Tuning a minibinder against a Ruegeria cupin

The starting design is a 76-residue minibinder that rests its first and third helices against the target, a cupin domain-containing protein from Ruegeria.

Starting design: GRVSDEARQRIFRAVYRRAEEQERRLGEVNIPDSELMRIVRADVSDPELALRMFRVAKLLSKRLRRAARYRAARRR

Target: MSHTTLDFLPEPSASGSENTTSAWATHRDDAPIEGGFDARYGDVMWQTLICGDCMSSTDLVLGIASIPAFGSLPLHSHDPAEFYFVVSGYAEVSIDGKITSVGPGMAIFIPGGAIHGITAGTEGIEFVYGFPENRFGDVVYNFSQQQGGEQ

Predicted complex (target, then binder):
């Protein structure tokens, strides 16, 4: 642990965990690509960019997700609120049964617990997502219906 | 729903392996669509499911190519 303006010595011989968070930056192309392995998440691929699971951070999870043409993220819910910001492409977003067409430059607010899903258009969609959480792993996904018979 | 998690894992692992091989050998990633479909069809026989998995595999392939291009640009 370096000195901040308050300058803590970081590595007392405690359990190996650092006690401060420093500023940092990352590039989306340095993040591992996730998704595709679990049919409950449909066709979405994502990269988690800010998350306490791997980096020293709190209060924010942020990533970038992509859905290919005609692909989907099936209906689901989770307790934390979420936002999207659309980078490119188009989709239909369902939130508690209300369907909204979305495209580049739009921000979408999803209240905590709301049932939502995405159906991508002919070009697919790429969007930033965010949660007010320390870790992405702490977001528990609840699927409103089972994926098809295979699982 | 017809594609098991194991089949999805095999497909994605094959795409990752091919991309790593290309980048190591050529410094770039560009997996042809015919090769991506062959990878998918090794584990998915249903045409509709195969097309859906192909679109996901192609998205993965494009992201891997982007990452390789980014790494190459940083080496200048």

In the binder's first helix, Arg8, Gln9, Phe12 and Tyr16 meet a target loop running from Ile33 to Asp43. The third helix lays Leu59, Leu60 and Leu64 over a hydrophobic patch around target Ile33 and Met45, while its arginines pair with target Asp29, Asp30, Asp43 and Glu126. All structures and binding effects here are computed, and only experiments could confirm them. Each trial alters the best design so far, called the parent.

What does Arg52→Pro do in the third helix? Predicted affinity is about the same, and the parent stays. The arginine forms a salt bridge with target Asp43, whereas proline makes no lasting contact, and some first-helix contacts also disappear. The salt bridge seems dispensable, though the contacts do not explain why these losses cost so little.

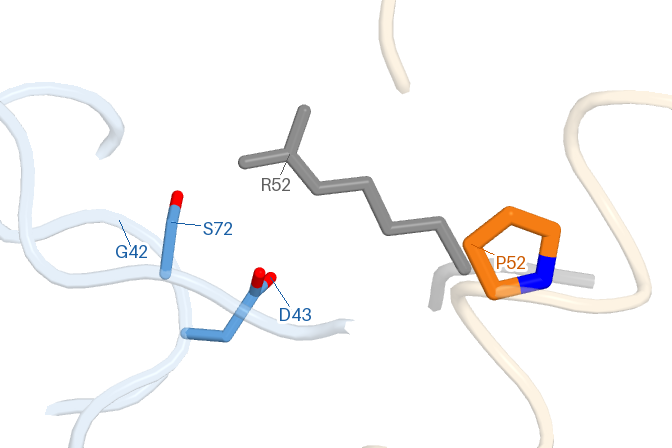
Binder Arg52→Pro, with the old side chain in gray, the new one in orange and target Gly42, Asp43 and Ser72 in blue. Throughout, dashed lines are the polar contacts of just the one model drawn; a bond that most other predictions lack is treated as absent in the text.

How do Ala67→Arg and Arg71→Pro fare farther along that helix? Predicted affinity is much lower, so both are dropped. Arg67 only grazes target Asp29 and Ile33, and Pro71 loses the old arginine's faint touch on Asp29. Nearby, binder Tyr70 leaves target His27 and binder Arg74 loses its salt bridge to target Asp30. Proline lacks the backbone NH that a helix uses for hydrogen bonding, so it may distort this end.

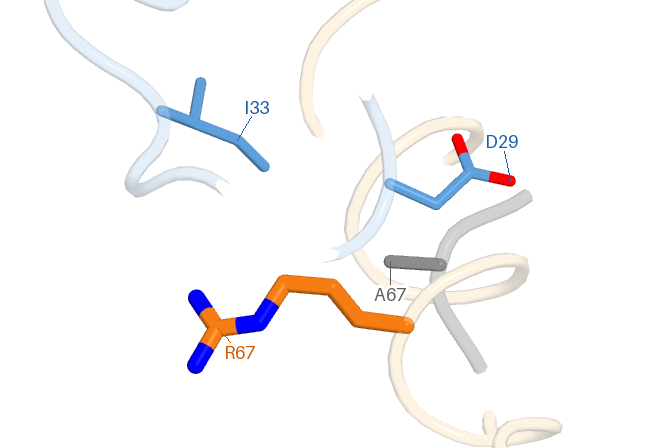
Binder Ala67→Arg beside target Asp29 and Ile33.

What follows from Arg8→Asp, Phe12→Ile and Arg52→Asn? The trio gives much lower predicted affinity and is discarded. The variant cannot be placed reliably on the target, so its contacts are unknown. In the parent, Arg8 hydrogen-bonds to the backbone of target Gly36 and Gly42, Phe12 lies against target Gly36, Phe37 and Met45, and Arg52 pairs with target Asp43. Disturbing them all may remove too much support.

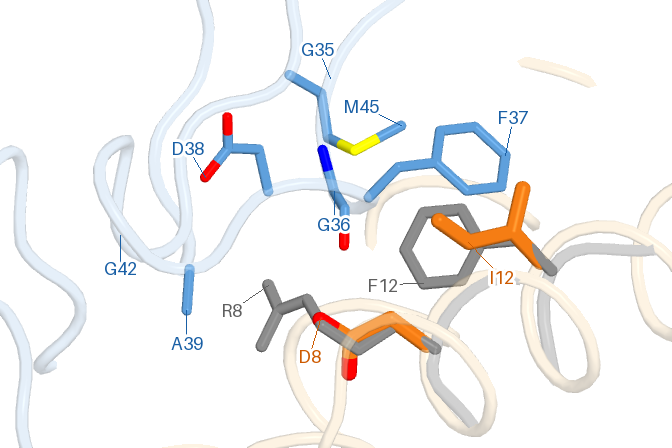
Binder Arg8→Asp and Phe12→Ile, laid onto the parent's pose, near target Gly36, Phe37, Gly42 and Met45.

And Arg8→Glu with Tyr16→Ser, both in the first helix? Predicted affinity is lower, and neither is kept. Glutamate rests on target Phe37 but cannot donate arginine's hydrogen bonds, and the short serine loses tyrosine's bond to the backbone of target Ile33. New packing by binder Ile11, Met53 and Val56 apparently does not compensate.

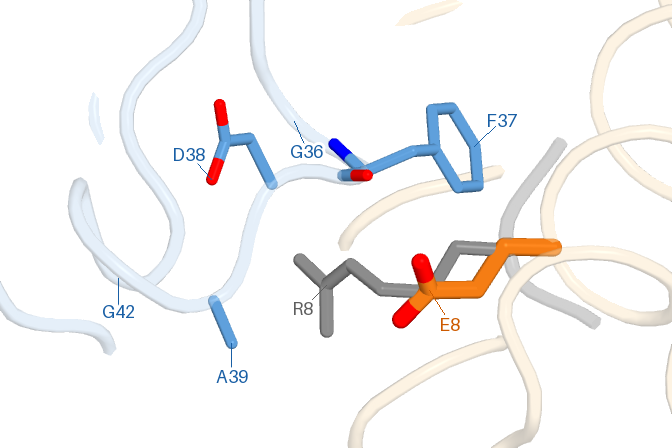
Binder Arg8→Glu with target Gly36, Phe37, Ala39 and Gly42.

What happens with Leu26→Thr in the first helix and Ala67→Lys in the third? Predicted affinity is higher, and this variant becomes the parent. Where alanine hardly reaches target Asp29, lysine hydrogen-bonds to the backbone of target Asp29 and Ala31 and lies along Ile33. Its amino group suits backbone oxygens, and its carbon chain suits a nonpolar neighbour. Position 26 has no stable target contact either way, so lysine is the likelier contributor, though the trial does not separate them.

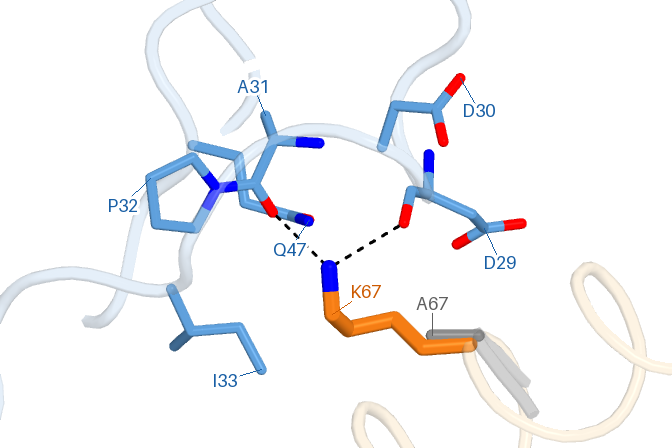
Binder Ala67→Lys with target Asp29, Ala31 and Ile33.

How does the third helix take Leu60→Tyr, Lys67→Arg and Arg74→Met? The result is lower predicted affinity, so the parent stands. Tyr60 keeps leucine's contacts with target Ile33 and Met45 and also reaches target Leu6. Arg67 trades lysine's backbone bonds for a salt bridge to target Asp7, and Met74 gives up a light touch on target Asp30. The new contacts may be worth less than those they replace.

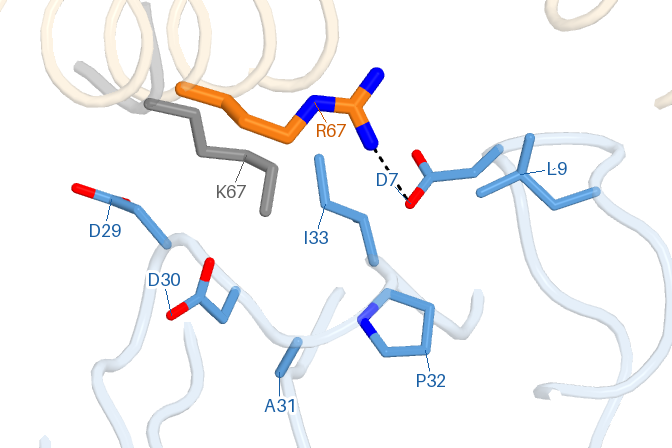
Binder Lys67→Arg with target Asp7, Asp29, Ala31 and Ile33.

What comes of Arg52→Tyr and Tyr70→Phe? Predicted affinity ends up lower, and the pair is set aside. Tyr52 replaces the salt bridge to target Asp43 with a hydrogen bond. Phe70 still sits against target His27, Asp29 and Asp30 but has no hydroxyl to bond with Asp30. Since position 52 tolerates proline in the starting design, the missing hydroxyl is a plausible, unproven cause.

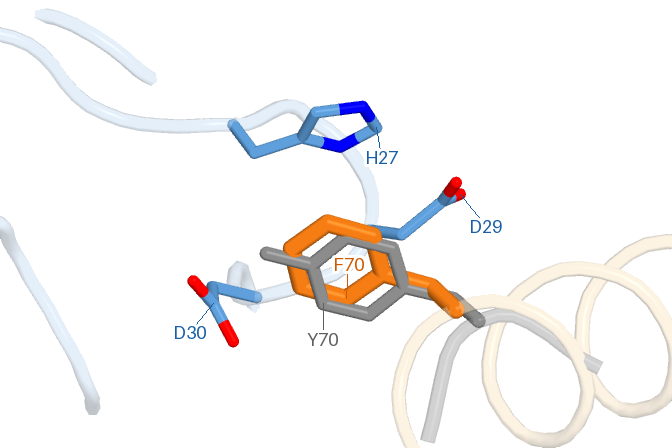
Binder Tyr70→Phe beside target His27, Asp29 and Asp30.

What if Arg52→Tyr comes with Val56→Trp and Leu64→Gln? Predicted affinity is far lower, and none carries forward. No dependable bound arrangement emerges, so only the parent offers clues. There, Val56 sits against target Asp43, where tryptophan may be too bulky, and Leu64 covers target Ile33, a poor partner for polar glutamine.

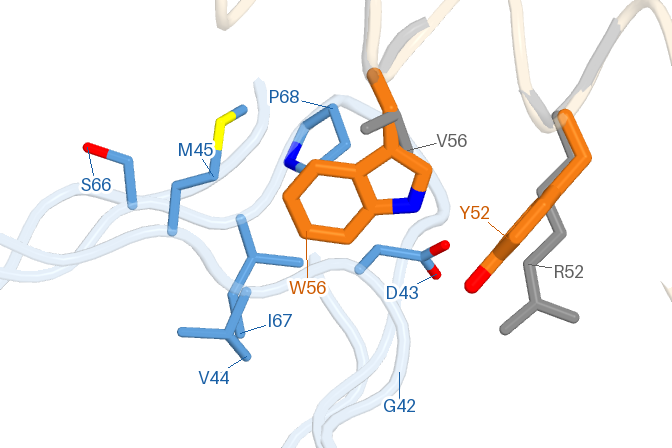
Binder Val56→Trp and Arg52→Tyr, laid onto the parent's pose, near target Asp43, Met45 and Pro68.

Where do Leu59→Ile and Lys67→His leave the design? They leave it with lower predicted affinity and are not retained. Ile59 meets target Met45, Ser66, Ile67 and Pro68 just as leucine does. His67 preserves lysine's backbone bonds and adds a hydrogen bond to target Gln47. Binder Tyr70 does lose its bond to target Asp30, but otherwise the contacts offer little explanation.

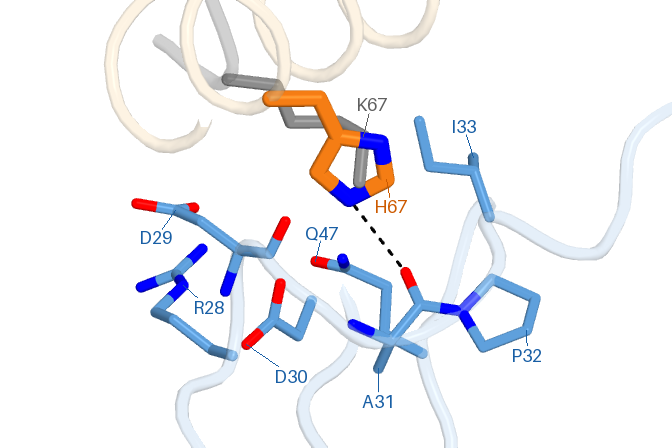
Binder Lys67→His with target Asp29, Ala31, Ile33 and Gln47.

What does Arg63→Leu do on its own? Predicted affinity is higher, making this the new parent. In the middle of the third helix, arginine bonds to target Ser66 and Glu126 but also sits near the positive charge of target Arg28. Leucine gives up those bonds and settles against target Ile33. Relief from repulsion and added hydrophobic packing probably outweigh the lost salt bridge.

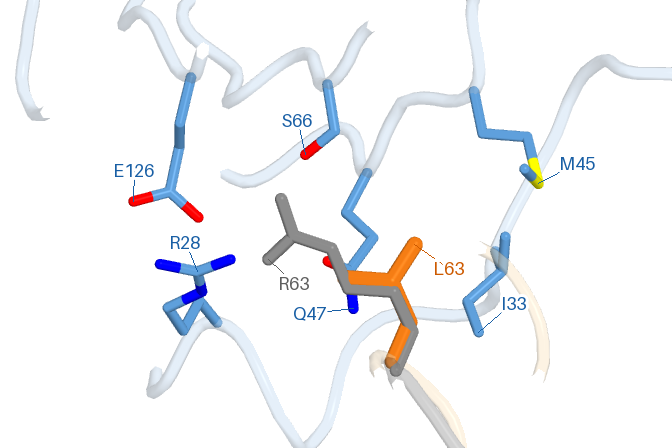
Binder Arg63→Leu among target Arg28, Ile33, Met45, Ser66 and Glu126.

How do Arg2→Glu, Gln9→Thr and Phe12→Leu work together? They give higher predicted affinity, and all three join the parent. Glu2, in the opening loop, just brushes target Ala39. Thr9 keeps the contact with target Phe37, and Leu12 meets target Gly36, Phe37 and Met45 as phenylalanine does. Binder Arg8 gains packing against target Ala39. The smaller side chains may fit the target loop better, but no single change can be credited.

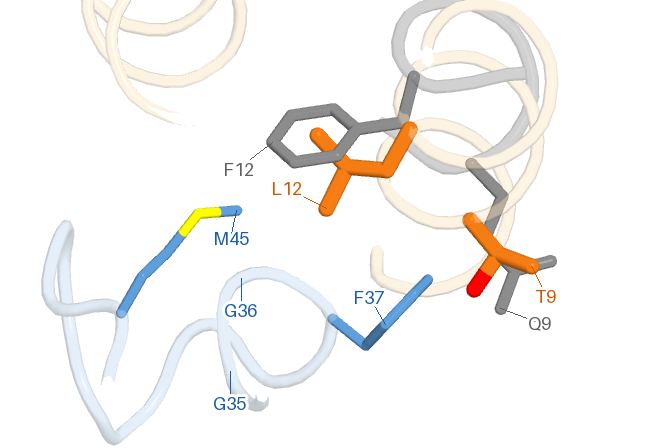
Binder Phe12→Leu and Gln9→Thr with target Gly36, Phe37 and Met45.

What is the effect of Leu59→Phe with Arg66→Tyr? Predicted affinity is lower by a wide margin, and both are rejected. Phe59 keeps target Ser66 and Pro68 but loses Met45 and Ile67, suggesting that the ring fits poorly. Tyr66 scarcely reaches target Asp29, arginine's salt-bridge partner. Removing a positive charge near target Arg28 is evidently not enough to offset these losses.

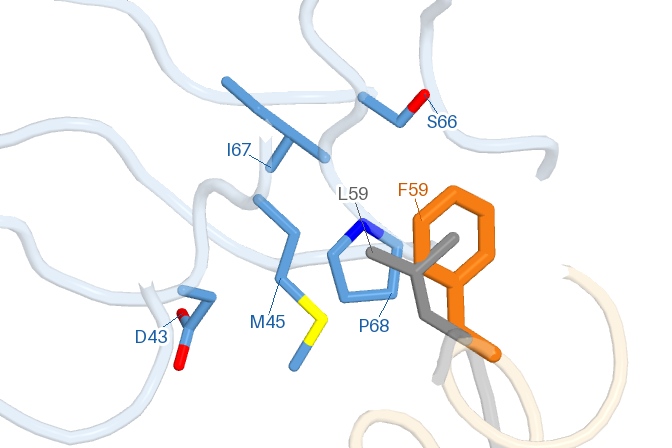
Binder Leu59→Phe with target Met45, Ser66, Ile67 and Pro68.

And Tyr70→Lys alone? Predicted affinity is essentially unchanged, so tyrosine stays. Lysine lies against the same target residues, His27, Asp29 and Asp30, and turns the hydrogen bond to Asp30 into a salt bridge. Together with the phenylalanine trial, this suggests that a polar link to Asp30 matters more than a ring.

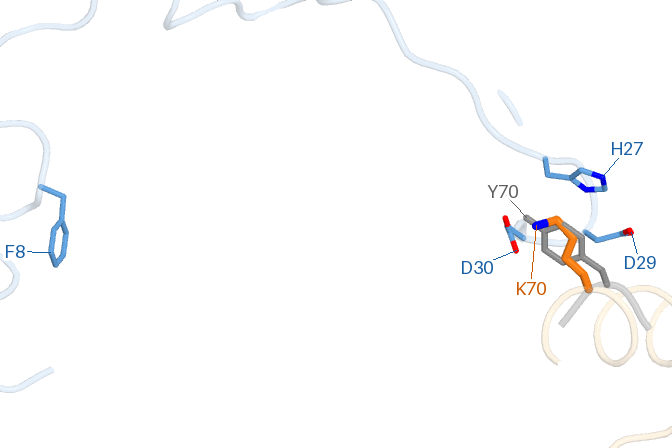
Binder Tyr70→Lys beside target His27, Asp29 and Asp30.

What does reversing a charge with Glu2→Lys do? Predicted affinity holds about level, and the parent keeps glutamate. The faint contact with target Ala39 disappears and nothing replaces it. This loop position seems too peripheral for its charge to matter much.

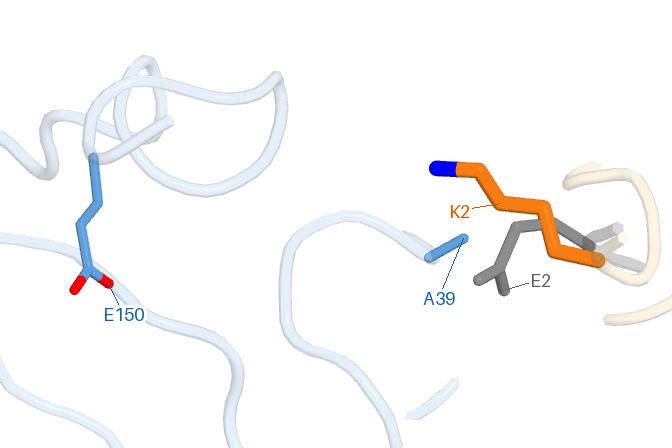
Binder Glu2→Lys with target Ala39 and Glu150.

What happens when Thr9→Gln, Leu12→Phe and Lys67→Ala restore three starting residues? Predicted affinity comes out lower, so the parent remains. Gln9 and Phe12 touch the same target residues as the side chains they replace. Alanine, however, cannot bond to the backbone of target Asp29 and Ala31 and no longer reaches Ile33. That is the clearest loss, although the first-helix changes may contribute.

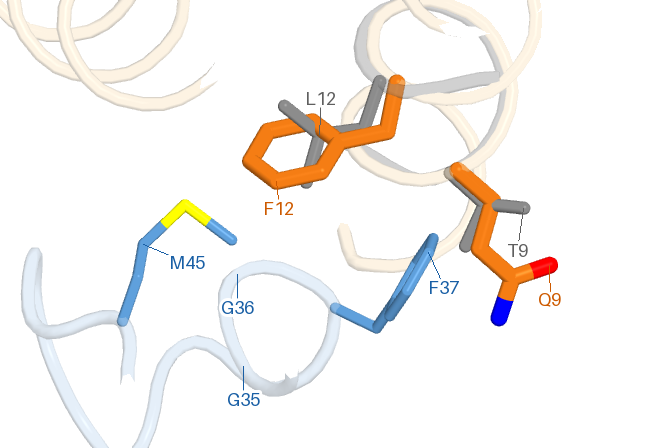
Binder Leu12→Phe and Thr9→Gln with target Gly36, Phe37 and Met45.

How about Thr9→Gln and Lys67→Ala with Arg55→Tyr? This set has lower predicted affinity and is dropped. Gln9 still meets target Phe37, while Tyr55 keeps target Phe70 but shifts from target Pro68 to Ala69. Lysine's backbone bonds vanish again, which supports their importance without isolating it.

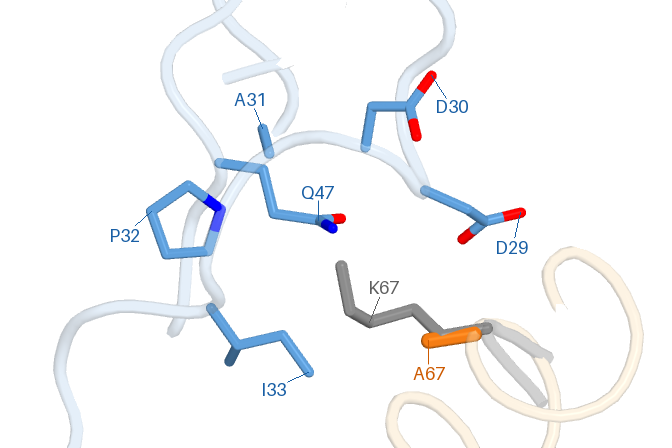
Binder Lys67→Ala with target Asp29, Ala31 and Ile33.

What do Asp5→Leu and Arg74→Lys bring? Predicted affinity barely moves, and neither is adopted. In the first helix, Asp5 hydrogen-bonds to the backbone of target Ala39 but lies near the like charge of target Asp38. Leucine exchanges both for contact with target Phe37, perhaps an even trade. Lys74 preserves the salt bridge to target Asp30.

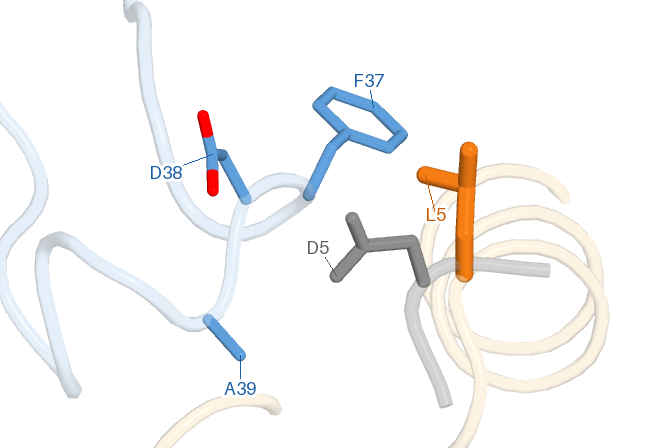
Binder Asp5→Leu beside target Phe37, Asp38 and Ala39.

The best design overall carries Arg2→Glu, Gln9→Thr, Phe12→Leu, Leu26→Thr, Arg63→Leu and Ala67→Lys. Its predicted affinity is much higher than that of the starting design, and its interface is modelled with confidence.

Final design: GEVSDEARTRILRAVYRRAEEQERRTGEVNIPDSELMRIVRADVSDPELALRMFRVAKLLSKLLRRKARYRAARRR

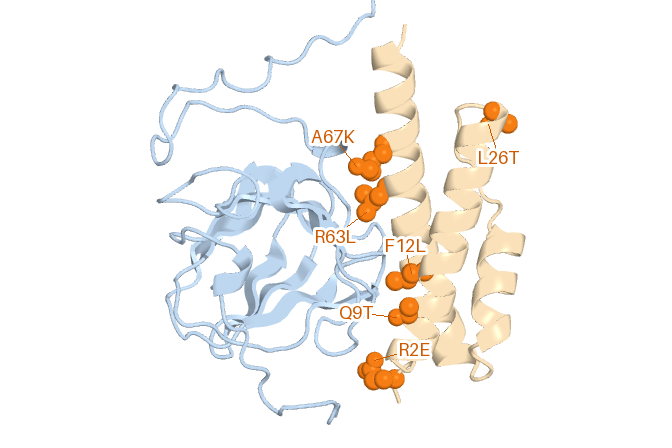
The whole final complex, with the target in pale blue, the binder in pale orange and side chains that differ from the start as orange spheres.

Against this target, the predictions favor a hydrophobic centre, with binder leucines at 59, 60, 63 and 64 covering the patch around target Ile33 and Met45. Leucine in place of arginine at 63, near target Arg28, is the only gain traced to a single change. In the first helix, they favor Arg8 and Tyr16 as hydrogen-bond partners for the target loop's backbone, with Thr9 and Leu12 against target Phe37.

Around target Asp29 and Asp30, the predictions favor hydrogen-bond donors and positive charge on the binder: Arg66 for a salt bridge, Lys67 to reach the target backbone, tyrosine or lysine at 70, and arginine or lysine at 74. Binder positions 2 and 5 appear more forgiving. On the less certain evidence of combined changes, the things to avoid are acidic residues at 8, bulky rings at 56 and 59, a polar residue at 64, replacements for Lys67, and proline at 71.